# Mutating a minibinder against a bacterial thioesterase-like protein

The target was a bacterial fluoroacetyl-CoA-specific thioesterase-like domain-containing protein.

Target sequence: MELTDVKVGLQNVVTEEVTQEKTARAMGSGSLPVYATPAMTCLMEKAATETLESLVPEGWTTVGISLHVAHKAATPVGMKVRAEAEVTAVEGRKVTFTVRAFDDAEEIGVGTHERFAVQKEKFLSKAQAKH

Starting binder sequence: GEEEEEEALKELKKIMARKFEKRPPGSLFMLSYEFRRKEEGGVEEETFKFTHYLTPELKEALEKAKSFEEAKAAMRKAEEEYKRQ

All structures and binding outcomes described here were computed rather than measured.

## Trial 1

When K19L, R23Y, M30G and S32A were made in the starting binder, the first template, it was predicted to bind worse. Binder Leu19 lost lysine's salt bridge to target Glu84 and hydrogen bond to Gln11, while Tyr23 found target Gln11 and Glu86. Ala32 preserved serine's contacts, but Gly30 gave up packing against target Leu10, Asn12 and Thr51. Stripping away that side chain may have been costly, although no mutation was tested separately.

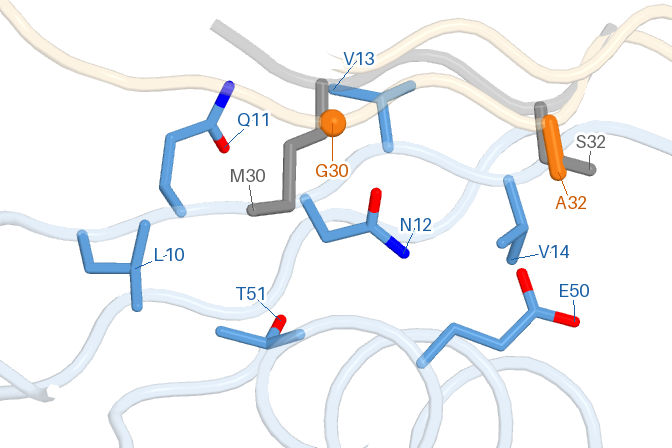
M30G and S32A near target Leu10, Asn12, Val13, Val14 and Thr51, with old side chains gray, new ones orange and target residues blue. Dashes in these pictures mark polar contacts in a single prediction; the discussion ignores those that don't recur across predictions.

## Trial 2

With E11D and E34N installed, the design was predicted to be a superior binder and became the template. The shorter binder Asp11 kept the salt bridge to target Lys80 but stopped packing against it, and sat near the like-charged target Asp104. Asn34 retained contacts with target Thr15 and Glu16 but lost a hydrogen bond to the Glu17 backbone. These contacts did not readily explain the gain.

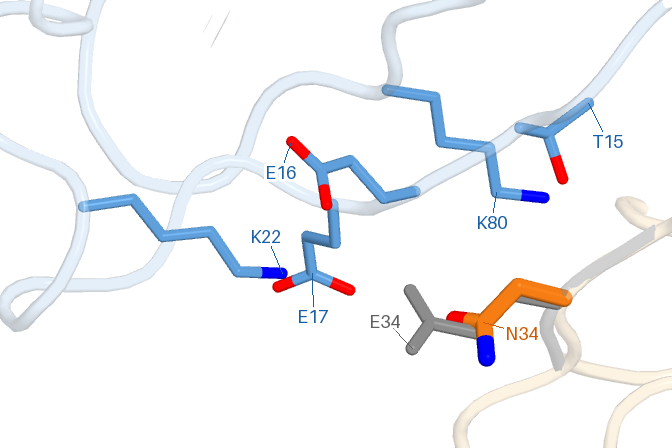
E34N with target Thr15, Glu16 and Glu17.

## Trial 3

Judged against the template, the E6R variant's modelled hold on the target was about the same. Neither side chain at this position in the binder's first helix made steady contact with the target, which probably explained why reversing the charge mattered little. Glu6 was retained.

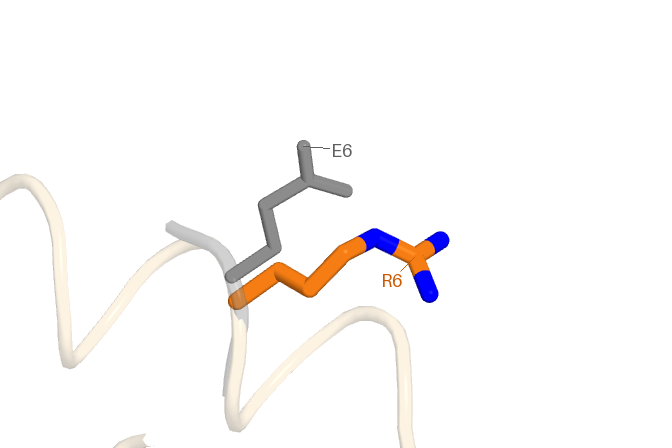
E6R, with no target residue close enough to be drawn.

## Trial 4

The variant carrying A8D and S32I was predicted to bind far more weakly than the template. It could not be placed reliably on the target. Binder Ala8 had made no steady contact, whereas Ser32 had paired its backbone with target Val13 and Thr15 and rested against Val14. A bulkier isoleucine may have crowded this strand pairing, or aspartate may have unsettled the binder's helix.

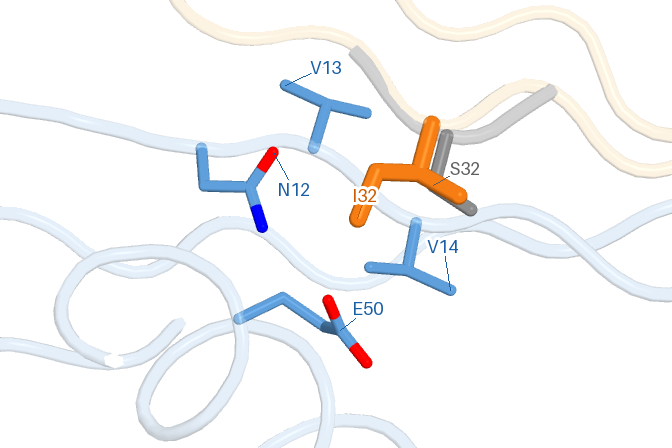
S32I with target Asn12, Val13, Val14 and Glu50.

## Trial 5

In the L28F and L31K variant, predicted recognition of the target was far poorer, and no dependable binding arrangement emerged. The two binder leucines had lain against target Leu10 and Val13, respectively. A rigid ring may have fitted the first site badly, and a charge may have been unwelcome at the second.

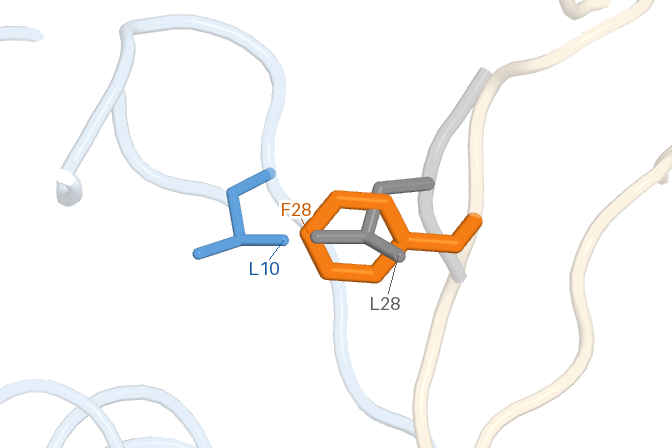
L28F beside target Leu10, with the variant laid onto the template's pose.

## Trial 6

In the L12I variant, the binder's computed hold on the target was stronger, and this design became the template. Neither leucine nor isoleucine touched the target steadily, so contacts did not explain the result. An indirect effect on how the first helix sat within the binder was one possibility.

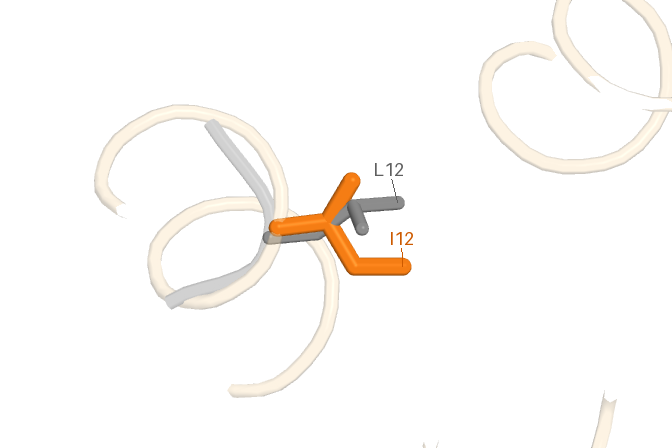
L12I, with no target residue near enough to show.

## Trial 7

Once N34I and R36E were made, the binder was expected to bind far worse, and its position on the target became uncertain. Binder Asn34 had lain against target Glu16, and Arg36 had formed a salt bridge with target Glu17. The pair put a hydrophobic group and a negative charge where the binder had faced two acids, a plausible mismatch.

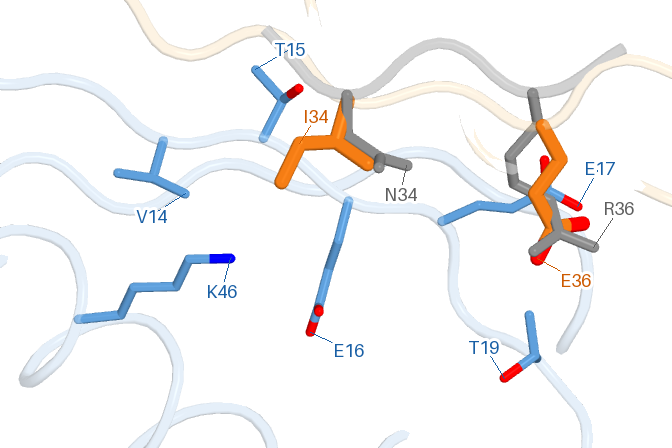
N34I and R36E near target Thr15, Glu16 and Glu17, with the variant overlaid on the template's pose.

## Trial 8

With K19Y, R23Y, L28P and N34S installed, the design was modelled as a far inferior binder. The binder's new tyrosines replaced salt bridges to target Glu84 and Glu86 with hydrogen bonds. Pro28 only grazed target Leu10, and Ser34 no longer packed against target Glu16. Proline also tends to disrupt strands, but the loss could not be assigned to one mutation.

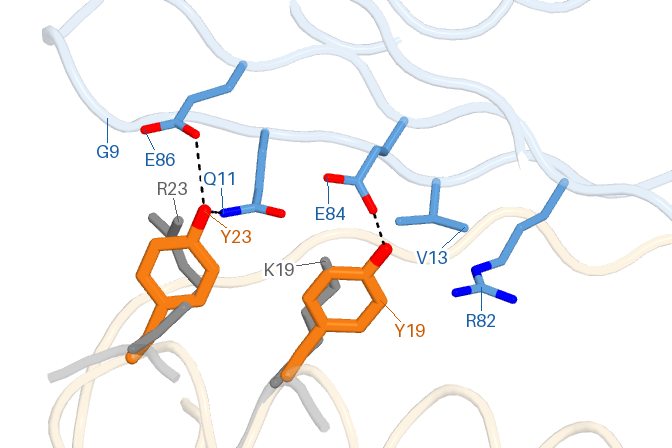
K19Y and R23Y with target Gln11, Val13, Glu84 and Glu86.

## Trial 9

Compared with the template, the E7Y, L28F, L31V and N34I variant had a far looser predicted hold, with no trustworthy placement. Binder Glu7 had only brushed target Lys80, while the other three residues had packed against target Leu10, Val13 and Glu16. Reshaping so much of the binding strand at once may have spoiled its fit.

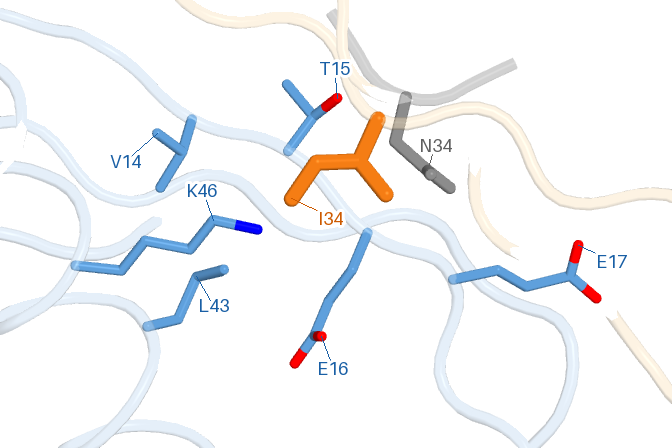
N34I with target Val14, Thr15, Glu16, Glu17, Leu43 and Lys46.

## Trial 10

Set against the template, the F29M and N34L variant bound more weakly in the predictions. Binder Met29 still reached target Gln11 but lost phenylalanine's contact with Val13. Leu34 kept asparagine's contacts while placing a nonpolar group against target Glu16. Either change might have outweighed a new salt bridge between binder Glu7 and target Lys80.

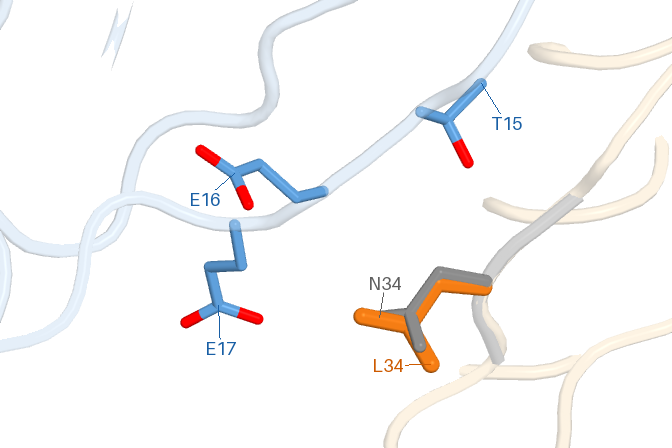
N34L with target Thr15, Glu16 and Glu17.

## Trial 11

In the R23Y and F29Y variant, computed recognition of the target was far poorer. Binder Tyr23 traded a salt bridge to target Glu86 and a hydrogen bond to the Gly9 backbone for packing and hydrogen bonds with Gln11 and Glu86. Tyr29 preserved phenylalanine's packing, while binder Lys19 lost its hydrogen bond to target Gln11. These modest exchanges did not clearly account for so large a decline.

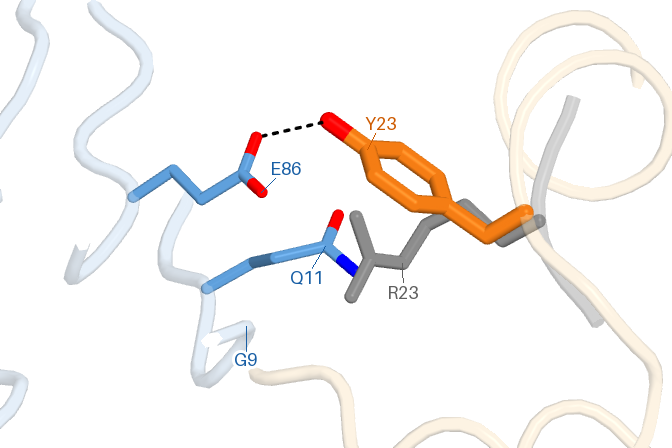
R23Y with target Gly9, Gln11 and Glu86.

## Trial 12

In the N34E variant, the binder's predicted hold was far weaker, and no reliable complex was obtained. Binder Asn34 had contacted target Thr15 and Glu16. Repulsion from Glu16 was conceivable, but glutamate had occupied this same site in the starting complex, so charge alone was an incomplete explanation.

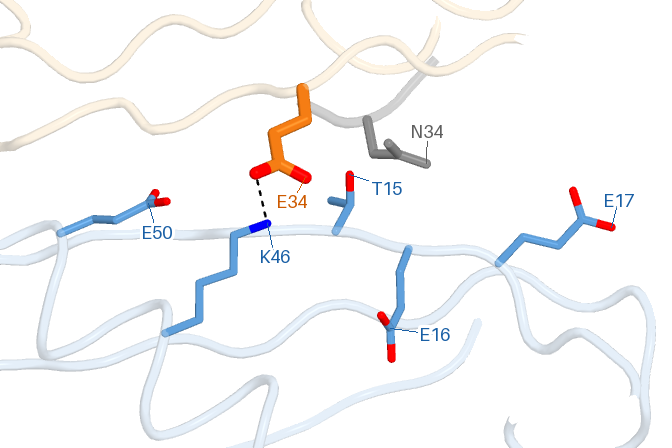
N34E with target Thr15, Glu16, Glu17, Lys46 and Glu50.

## Trial 13

When N34S and R36K were made, the binder was predicted to bind far worse, leaving its new contacts unresolved. Both mutations were chemically mild. Even so, binder Ser34 may have been too small to rest against target Glu16, and Lys36, though positive, lacked the broad guanidinium group with which arginine had engaged target Glu17.

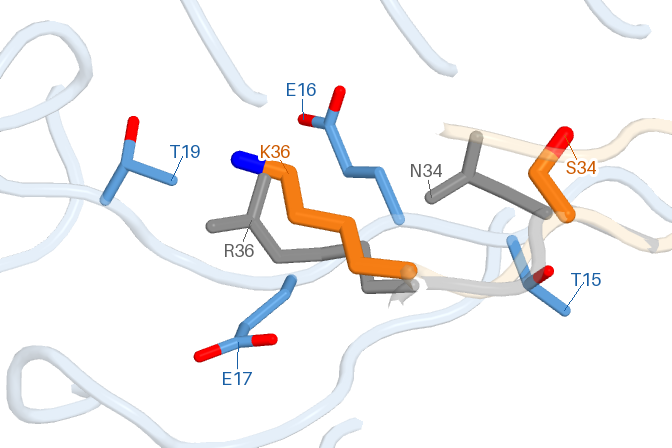
N34S and R36K with target Thr15, Glu16, Glu17 and Thr19.

## Trial 14

With K19A, R23G, N34E and E79H installed, the design proved a superior binder in the predictions and became the template. Binder Ala19 and Gly23 gave up salt bridges to target Glu84 and Glu86, and position 79 made no steady contact before or after. Glu34 regained its hydrogen bond to the target's Glu17 backbone. Elsewhere, binder Ile15 and Arg18 gained packing against target Val13 and Glu84, respectively, although Met30 lost touch with target Leu10.

Smaller residues at 19 and 23 may have let the helix settle differently. Since N34E alone had fared badly, its effect appeared to depend on the accompanying mutations.

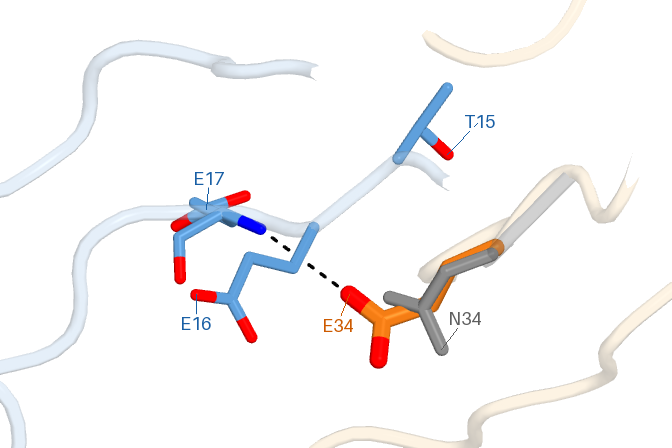
N34E beside target Thr15, Glu16 and Glu17.

## Trial 15

Judged against the new template, the R36W variant's modelled hold was far looser. Binder Trp36 still lay against target Glu17 but could not form arginine's salt bridge, and the bridge from binder Asp11 to target Lys80 also disappeared. This single mutation suggested that packing at position 36 was no substitute for charge pairing.

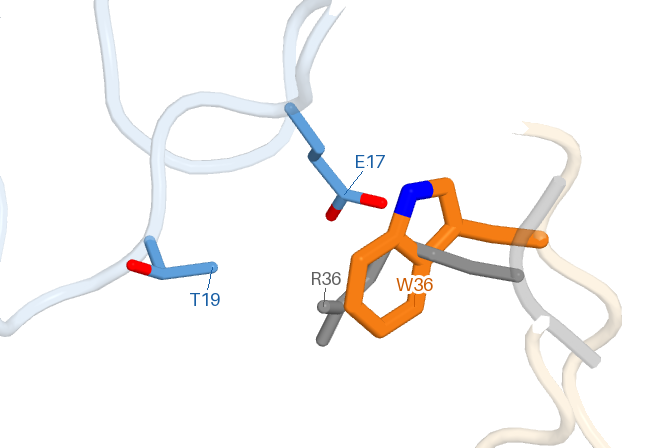
R36W with target Glu17 and Thr19.

## Trial 16

The variant combining K22S, F29S, M30Q and L31F was computed to bind far more weakly than the template, with no convincing position on the target. Binder Lys22 had formed salt bridges with target Glu84 and Glu86, which serine could not replace. Binder residues 29 to 31 had covered target Gln11, Asn12, Val13, Thr51 and Leu55. Making two of them polar and enlarging the third probably disturbed that packing.

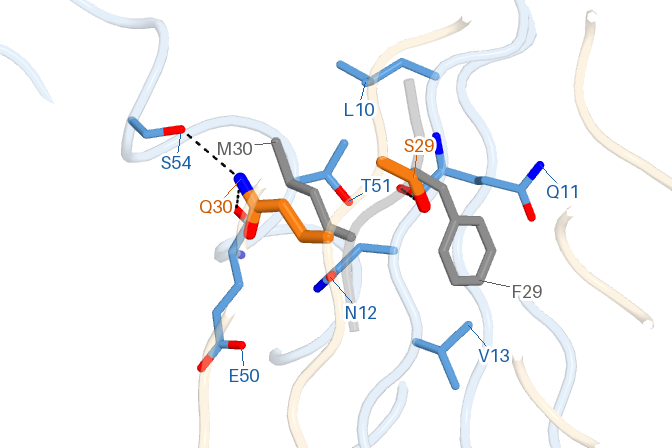
M30Q and F29S with target Leu10, Gln11, Asn12, Val13 and Thr51.

## Trial 17

In the K22G, M30N, K49R and K64G variant, predicted recognition was far poorer. Binder Gly22 lost the salt bridges to target Glu84 and Glu86. Asn30 kept its backbone pairing but no longer reached target Thr51 or Leu55. Arg49 added a salt bridge to target Glu53 alongside the one to Glu50, apparently too little to compensate. Position 64 had no steady target contact, though glycine there or at 22 could have destabilized a helix.

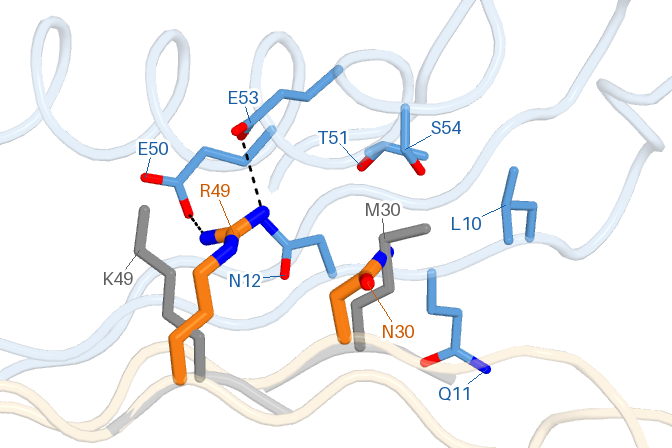
M30N and K49R with target Asn12, Glu50, Thr51 and Glu53.

## Trial 18

In the L28K and Y33W variant, the binder's expected hold was far weaker, and its placement was in doubt. Binder Leu28 had met the hydrophobic target Leu10, an unlikely partner for lysine. Tyr33 had rested on target Thr15 and hydrogen-bonded to Lys80, a combination that the larger tryptophan, lacking a hydroxyl, may not have reproduced.

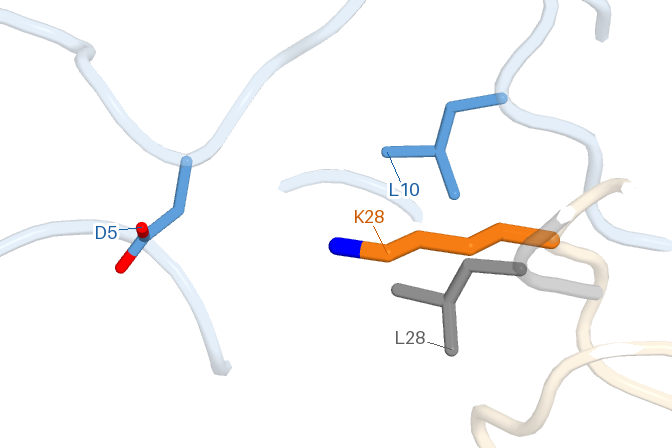
L28K near target Asp5 and Leu10, with the variant superimposed on the template's pose.

## What the predictions favored

The best design came from trial 14 and was predicted to bind far better than the starting binder, in a confidently modelled complex. It carried E11D, L12I, K19A, R23G and E79H, with position 34 back at its original glutamate.

Final binder sequence: GEEEEEEALKDIKKIMARAFEKGPPGSLFMLSYEFRRKEEGGVEEETFKFTHYLTPELKEALEKAKSFEEAKAAMRKAHEEYKRQ

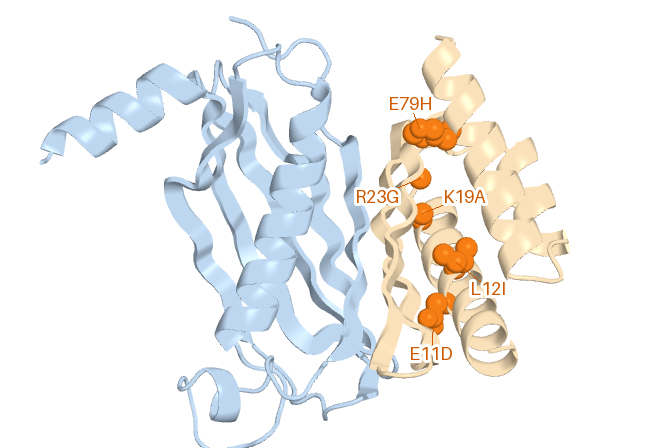
The whole final complex, with the target pale blue, the binder pale orange and side chains that differ from the start as orange spheres.

The predictions favored a binder strand paired with the backbone of target Gln11, Val13 and Thr15. Along it, hydrophobic Leu28, Phe29, Met30 and Leu31 covered target Leu10, Val13, Thr51 and Leu55, followed by a small Ser32 and by Tyr33, which reached target Lys80. Most evidence for these side chains came from combined mutations. Position 34 suited asparagine or glutamate, depending on the rest of the binder.

Around that core, the favored design offered complementary charges: binder Arg36 to target Glu17, Asp11 to Lys80, Arg18 and Lys22 to the Glu84 and Glu86 patch, and Lys49 to Glu50. Isoleucine was preferred at 12 despite making no steady contact, and small residues at 19 and 23 were favored as part of a combination.

The predictions disfavored every variant that replaced Arg36, altered binder residues 28 to 33, removed the charge at 22, placed tyrosine at 23 or put a hydrophobic side chain at 34.